Scientist: The target is a GIY-YIG domain-containing protein from Alphaproteobacteria, possibly just one domain of it, and the binder is a nanobody.

Target sequence: MRTFEPTVYVLASHYRGRLYTGVTSDLMARIYQHRDETMQGYTSRRDIKRLVWFETHDDIEVAIAREKTIKRWPRQWKFNVIEEANPDWLDLAEPLGFPPLK

Starting nanobody: EVQLLESGGGEVQPGGSLRLSCAASGFTVGDNPMSWYRQAPGKQREWVSTILPSGLILYAESVKGRFTISRDNAKNTLYLQMSSLRAEDTAVYYCATAEIGPPGRLGIITLYWGQGTLVTVKP

Predicted structure:
């Protein structure tokens, strides 16, 4: 059984748009779930699919605590951390092998 | 050290077929996302197809039904079977993978590319 890296991630609808913060043990499977049109959820119905930021961790408990902290951040703090690493809000899922978003 | 080496390109007539190969070393093909990209003269590089570690396969709309991505984990090799080739498929084809950086506060993705193999579909 393969153990995946615990990851905290942020999705966006567009440049400085609606944000979703999540945590997962399998980022690629989770990104696919967010983009699957047959799954109806908050991010799918609001077109919140662009992966704009993520942070990997060694420990799922650490990742969960980090995700809770980031969820409470003001929008501007989330913008700051996204733009430090990804100033153009590029979809980071593309280099991970996902097709371009429409 | 990550290395990707494409082969199998060449000239074909419209409607013809080619199989591209990508020999990988320094990582395990079956454990990483593996993609094909292509770049036509004067155009930006475009995504063609991906096979994920889970076995999930994705295609660009322009190649669906004509191209088949596959891998052979025992040979650590990625393939692209191309059929019904058209003039617009003429491009340098690249094999690619992504490495996620070490655990930390910021996610880092490093892309690795092969040198490319030229596919020319004659007019």
């Amino acid at each position: 059984m393969r153990t995946f890296e615990p990851t905290v991630y942020v999705l966006a609808s567009h440049y400085r748009g609606r944000l979703y913060t999540g945590v997962t043990s399998d980022l690629m499977a989770r990104i696919y779930q967010h983009r699957d049109e047959t799954m109806q959820g908050y991010t799918s119905r609001r077109d919140i699919k662009r992966l704009v930021w993520f942070e990997t961790h060694d420990d799922i408990e650490v990742a969960i605590a980090r995700e809770k902290t980031i969820k409470r951040w003001p929008r501007q703090w989330k913008f700051n951390v996204i733009e430090e690493a990804n100033p153009d809000w590029l979809d980071l899922a593309e280099p991970l092998g996902f097709p371009p978003l429409k | 050290e990550v290395q990707l080496l494409e082969s199998g390109g060449g000239e074909v007539q419209p409607g013809g077929s080619l199989r591209l190969s990508c020999a990988a070393s320094g990582f395990t093909v079956g454990d990483n996302p593996m993609s094909w990209y292509r770049q036509a003269p004067g155009k930006q590089r475009e995504w063609v197809s991906t096979i994920l570690p889970s076995g999930l396969i994705l295609y660009a709309e322009s190649v669906k039904g004509r191209f088949t991505i596959s891998r052979d984990n025992a040979k650590n090799t990625l393939y692209l079977q191309m059929s019904s080739l058209r003039a617009e498929d003429t491009a340098v084809y690249y094999c690619a993978t992504a490495e996620i950086g070490p655990p930390g506060r910021l996610g880092i993705i490093t892309l690795y590319w092969g040198q490319g193999t030229l596919v020319t579909v004659k007019p």

Which site are we considering?

Colleague: It spans the target's strand from W53 to T56, the loop after it, a helical patch with M28, A29 and Y32, and the largely nonpolar stretch from L92 to P100. Numbering is sequential along each chain, with no antibody scheme. Every structure and outcome here is a computed prediction, with no laboratory measurement behind it.

Scientist: The first variant combines P53W in the nanobody's CDR2 with P103Q in CDR3. What do those prolines touch, and what happens?

Colleague: The starting nanobody, our parent sequence, has no reliable placement on the target, so I can't assign them contacts. The variant ranks about level with it and is just as uncertainly placed. Neither mutation is kept.

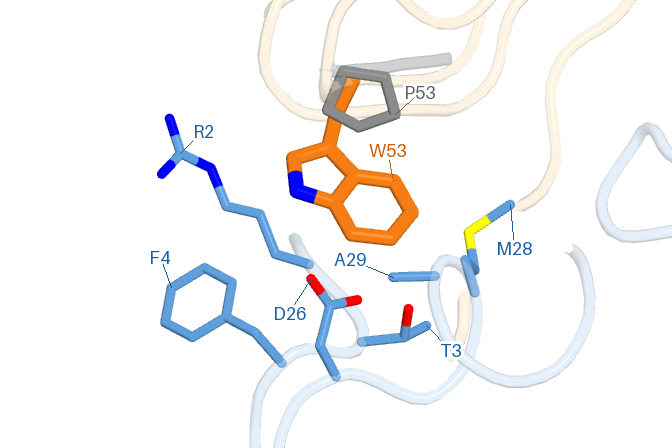
P53W is shown near target F4, D26 and M28, with the old side chain gray, the new one orange and target residues blue. In every panel, a dashed line is a polar contact in that particular model; the text goes by what most predictions agree on, which may be fewer bonds.

Scientist: What about G104L and I108A, which add bulk at one CDR3 position and remove it at another?

Colleague: That variant ranks lower and is dropped. Losing glycine may restrict the loop's shape, but with neither sequence reliably docked, no contacts explain the result.

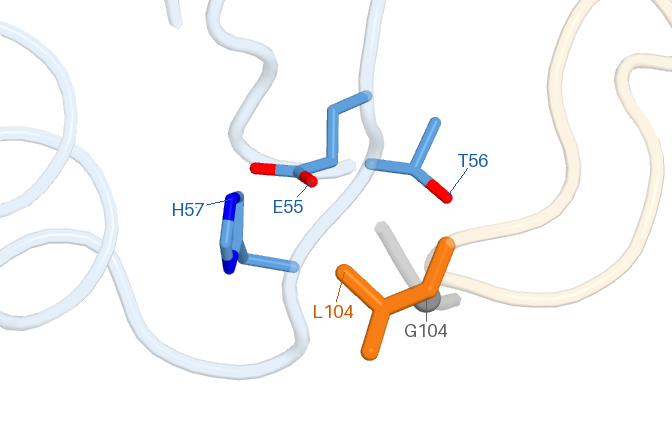
G104L is shown beside target E55, T56 and H57.

Scientist: How about shrinking two side chains, with S35G in CDR1 and L111V in CDR3?

Colleague: The pair is predicted to be tolerated, without a gain, so the parent sequence stays. In this variant the binder's V111 rests against target P95, while G35 has no consistent partner.

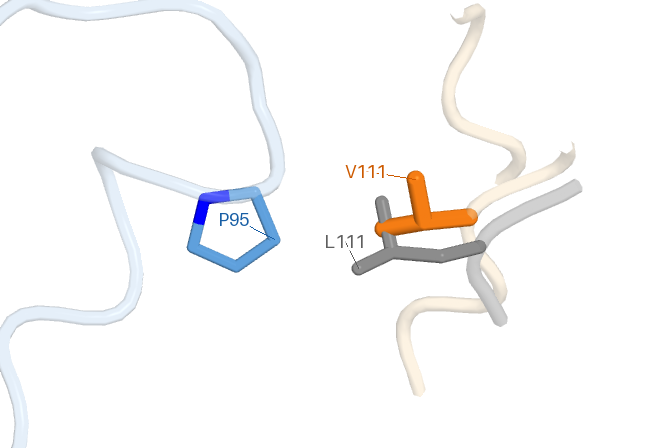
L111V is shown with target P95.

Scientist: And larger residues at those positions, S35N and L111Y, together with G104Y?

Colleague: This is a poorer predicted binder than the parent sequence. Its position on the target is unresolved, so I can't say which mutation is responsible.

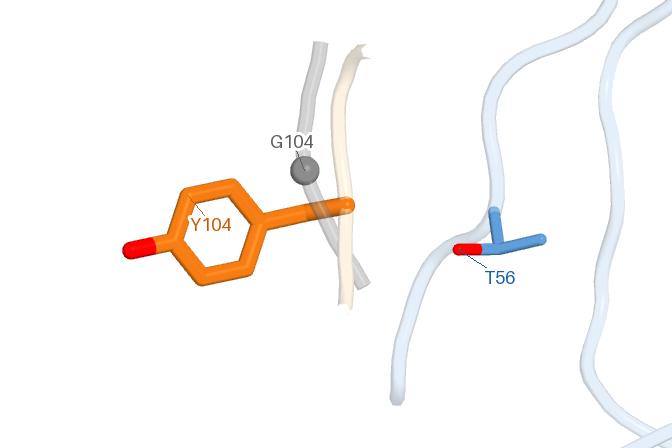
G104Y is shown near target T56.

Scientist: Next are L52M in CDR2, with L106Y and I109V in CDR3. Do they change anything?

Colleague: They are computed to be roughly neutral and aren't carried forward. A flexible methionine, an aromatic ring and a shorter branched side chain together still leave the placement uncertain.

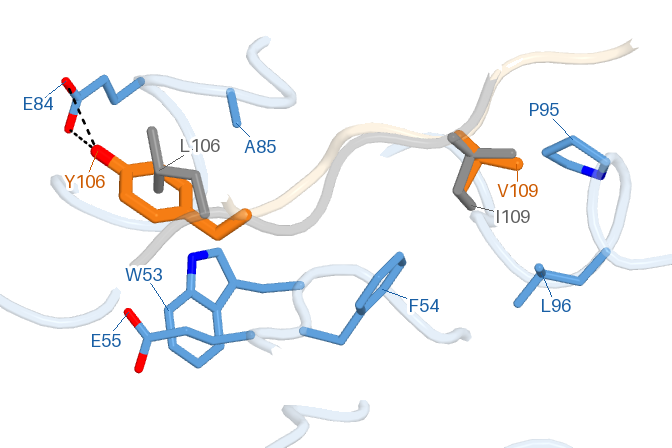
L106Y and I109V are shown with target W53, F54, P95 and L96.

Scientist: What if those two leucines change differently, through L52Y and L106V?

Colleague: The variant ranks far higher and becomes the parent sequence. It has a defined pose, with the binder's Y52 lying against target M28, G97 and F98 and hydrogen bonding to the backbone of L96 and G97. The binder's V106 meets target W53. An aromatic ring plausibly suits that nonpolar patch, and valine favors the extended backbone needed beside a strand, but their contributions can't be separated.

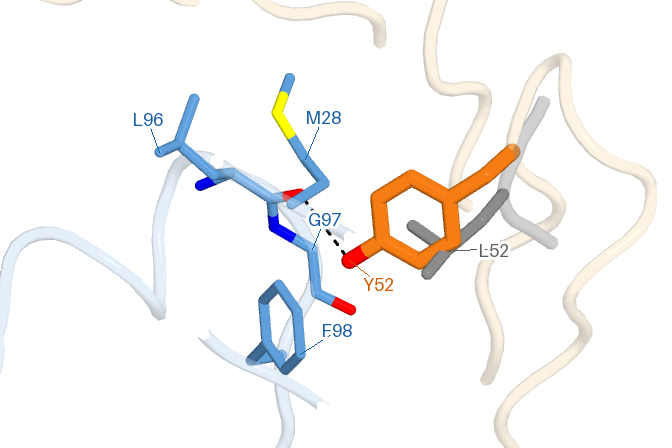
L52Y is shown among target M28, L96, G97 and F98.

Scientist: From there, what do P102W and G107W do in CDR3?

Colleague: In the parent sequence, P102 only grazes target T56, while G107 makes a backbone-to-backbone hydrogen bond with target F54. The pair is predicted to be severely damaging, and the defined pose disappears. Glycine may allow a close approach to the strand that tryptophan obstructs, though replacing the proline could also disturb the loop.

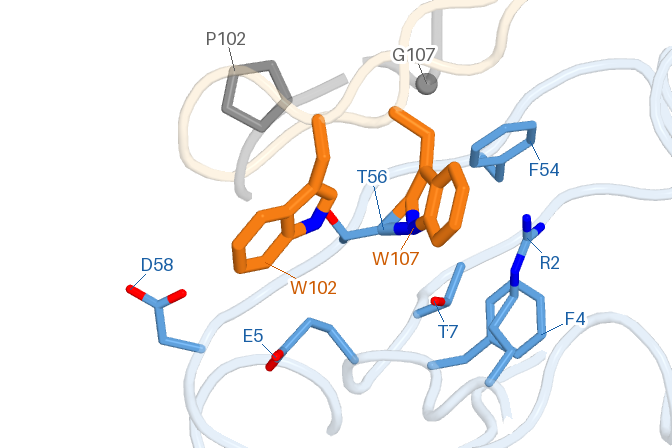
G107W and P102W are shown with target F4, F54, T56 and D58.

Scientist: How do G104N and R105K fare in the same loop?

Colleague: G104 pairs its backbone with that of target T56, and R105 brushes target F54, E55 and T56. The variant scores about the same as the parent sequence and isn't kept. Both new residues bond to the T56 backbone, and N104 adds a hydrogen bond to target D58. Elsewhere, the binder gains contacts with target M28 and T56, but its Y52 loses the bond to target L96 and the packing against G97. The gains and losses may offset each other.

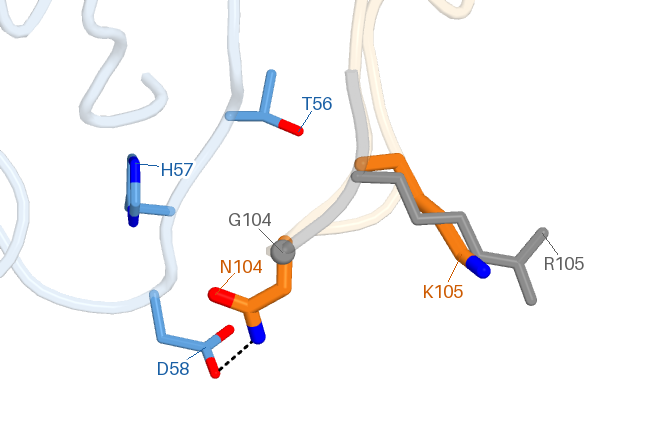
R105K and G104N are shown beside target T56, H57 and D58.

Scientist: What about T97I, G107I and I109Y, all in CDR3?

Colleague: The binder's T97 has only a glancing contact with target M1. G107 holds that backbone bond to target F54, and I109 nestles among target F54, L92, P95 and L96. This combination scores far below the parent sequence and has no dependable pose. Crowding at the strand or in the hydrophobic cluster is a reasonable guess, though no single mutation is isolated.

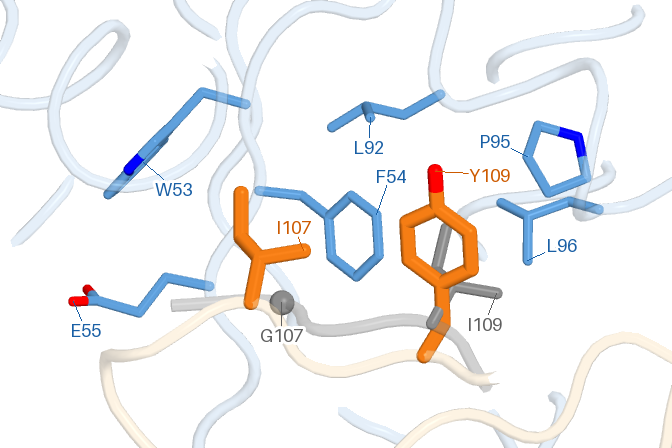
I109Y and G107I are shown with target F54, L92, P95 and L96.

Scientist: Suppose I109V trims that isoleucine, alongside S35N?

Colleague: I109 has the packing just described, and S35 only just reaches target G97. The result is computed to be strongly unfavorable, and the nanobody no longer docks reliably. Valine may underfill the cluster, or asparagine may be too large for the space around serine.

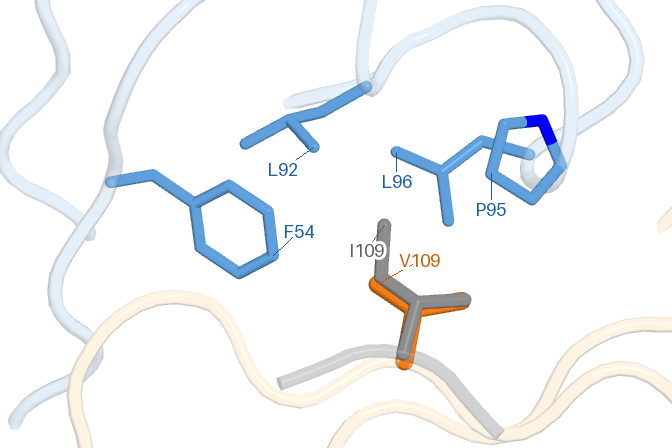
I109V is shown amid target F54, L92, P95 and L96.

Scientist: Then N32I in CDR1, with G104Y and V106K. What is being replaced?

Colleague: The binder's N32 leans on target M1, G104 bonds to the target's T56 backbone, and V106 sits against target W53. The variant is a much poorer predicted binder, with no trustworthy placement. Putting a charge where valine covers a nonpolar surface could be costly, as could losing glycine's flexibility.

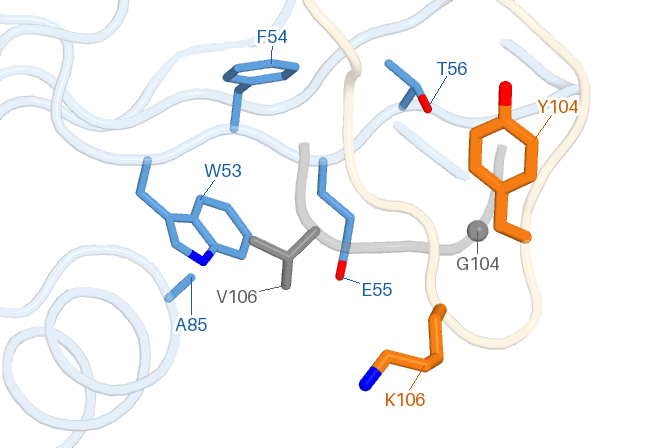
V106K and G104Y are overlaid on the parent sequence's pose, near target W53, E55 and T56.

Scientist: What happens with Y52F and L58M in CDR2, plus R105H?

Colleague: Y52 has its ring packing and its hydrogen bonds to the target backbone, L58 touches target Y32 and F98, and R105 skims the strand. The variant scores far above the parent sequence and replaces it. F52 keeps the packing against target M28, G97 and F98, suggesting that the hydroxyl is dispensable here. M58 extends leucine's contacts to target P99, and H105 pairs backbones with target T56. The binder's P33 also gains target M28 and L96, and its P102 backbone bonds to T56. The benefit may come from a closer overall fit, and I can't credit any one mutation.

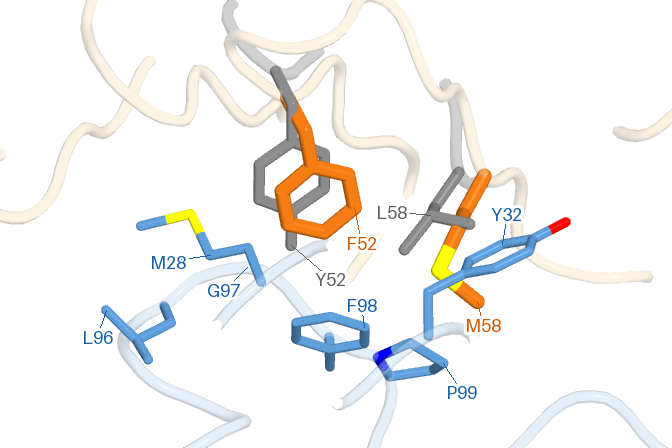
Y52F and L58M are shown with target M28, Y32, F98 and P99.

Scientist: On that background, how do S35R, L56T and I109V compare?

Colleague: S35 still grazes target G97, L56 in CDR2 covers target A29 and Y32, and I109 occupies its hydrophobic cluster. The variant ranks far lower. R35 gains a hydrogen bond to the target's P95 backbone, but the binder's T56 loses target A29, and V109 loses target L92. The framework residue W47 also gives up its bond to target G97, and the binder's I100 leaves target L96. New contacts near the target's N-terminus apparently don't make up for the thinner packing.

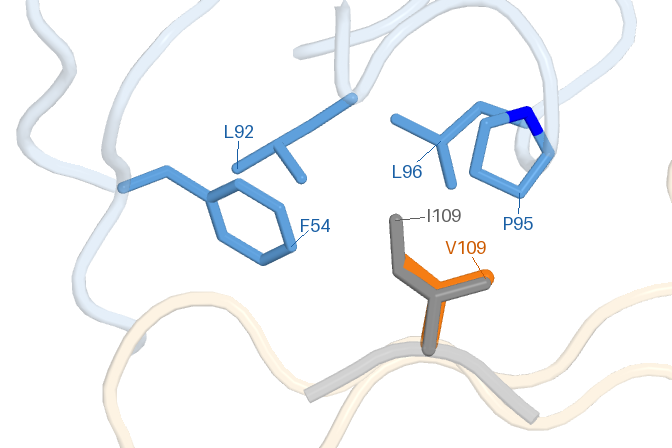
I109V is shown against target F54, L92, P95 and L96.

Scientist: What about introducing charges with F52E and G104R?

Colleague: F52 lies against target M28, G97 and F98, and G104 bonds to the target's T56 backbone. These mutations are predicted to be highly damaging. Both new residues make only faint contact, and the binder's W47 loses its bond to target G97 while picking up P100. A carboxylate probably suits the nonpolar patch poorly, and arginine may disrupt the backbone pairing.

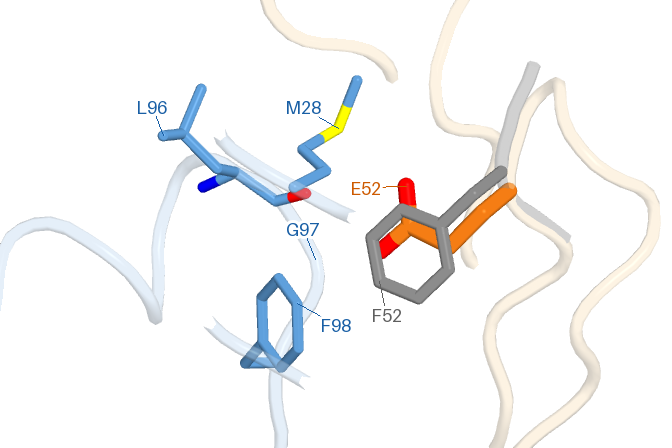
F52E is shown near target M28, L96, G97 and F98.

Scientist: And L56I with L111V?

Colleague: The binder's L56 contacts target A29 and Y32, and L111 contacts target P95. The pair is computed to be favorable, and both mutations enter the parent sequence. I56 and V111 keep the same partners, so the contacts don't explain the gain. Side chains that branch nearer the backbone may simply fit more snugly.

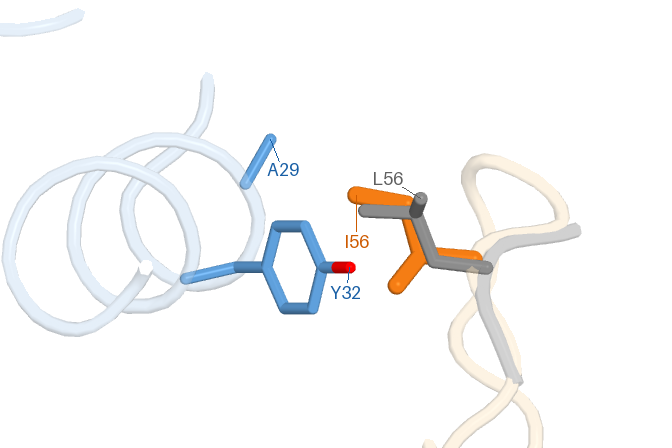
L56I is shown beside target A29 and Y32.

Scientist: What if F52L and H105R restore two starting residues?

Colleague: In the current parent sequence, F52 touches target M28 and F98, and H105 has its backbone bond to target T56. The reversions are predicted to be tolerated, with little change, and aren't adopted. L52 keeps both partners, so an aromatic ring seems optional in this background. R105 only brushes the strand, while the binder's M58 loses target P99 and its P102 loses the bond to target T56, apparently at little net cost.

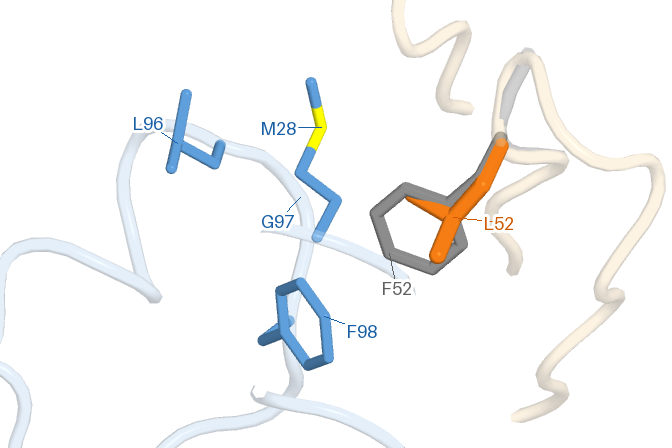
F52L is shown with target M28, L96, G97 and F98.

Scientist: How about replacing two prolines, with P33I in CDR1 and P103N in CDR3?

Colleague: P33 sits against target M28 and L96, and P103 against target H57 and D58. The variant ranks far below the parent sequence. N103 keeps its neighbors and adds hydrogen bonds to target E5 and D58, but I33 loses L96. Despite some gains elsewhere, the binder's F52, I56 and M58 lose target M28, A29 and F98, respectively. One or both prolines may hold the loops in a shape that supports this packing.

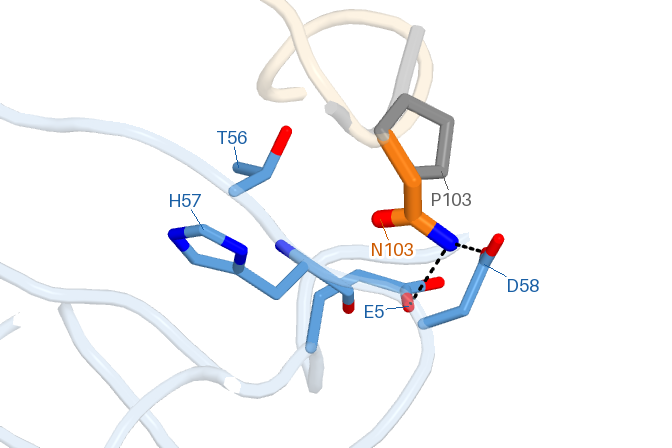
P103N is shown near target E5, T56, H57 and D58.

Scientist: Which sequence ranks highest overall?

Colleague: The one carrying L52F, L56I, L58M, R105H, L106V and L111V relative to the start. It is a far better predicted binder, with a confidently modelled interface.

Final nanobody: EVQLLESGGGEVQPGGSLRLSCAASGFTVGDNPMSWYRQAPGKQREWVSTIFPSGIIMYAESVKGRFTISRDNAKNTLYLQMSSLRAEDTAVYYCATAEIGPPGHVGIITVYWGQGTLVTVKP

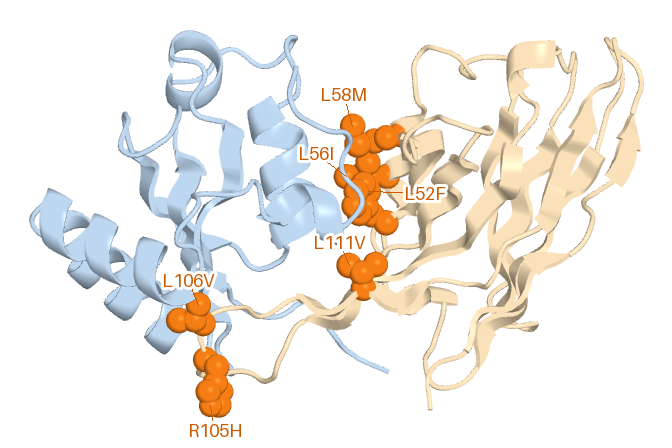
The final complex is shown with the target pale blue, the binder pale orange and side chains that differ from the start as orange spheres.

Scientist: So what does this target want from a binder?

Colleague: The predictions favor backbone pairing along its strand, flanked by nonpolar packing. In CDR3, G107 pairs with target F54, while G104 and H105 pair with target T56. They favor valine at 106 against target W53, isoleucine at 109 among target F54, L92, P95 and L96, and a compact hydrophobic residue at 111 against target P95.

In CDR2, they favor phenylalanine or leucine at 52 against target M28 and F98, isoleucine at 56 against A29 and Y32, and methionine at 58 against Y32, F98 and P99. The binder's P33 bridges target M28 and L96, while its W47 and T50 hydrogen bond to the target's G97 backbone.

The cautions all come from combined mutations. The predictions argue against charge at binder positions 52 and 106, bulk at 107, resizing I109, and replacing P33 and P103 together. Position 104 accepts asparagine, but variants with larger residues there rank lower. Extra hydrogen bonds don't appear to repay lost hydrophobic packing.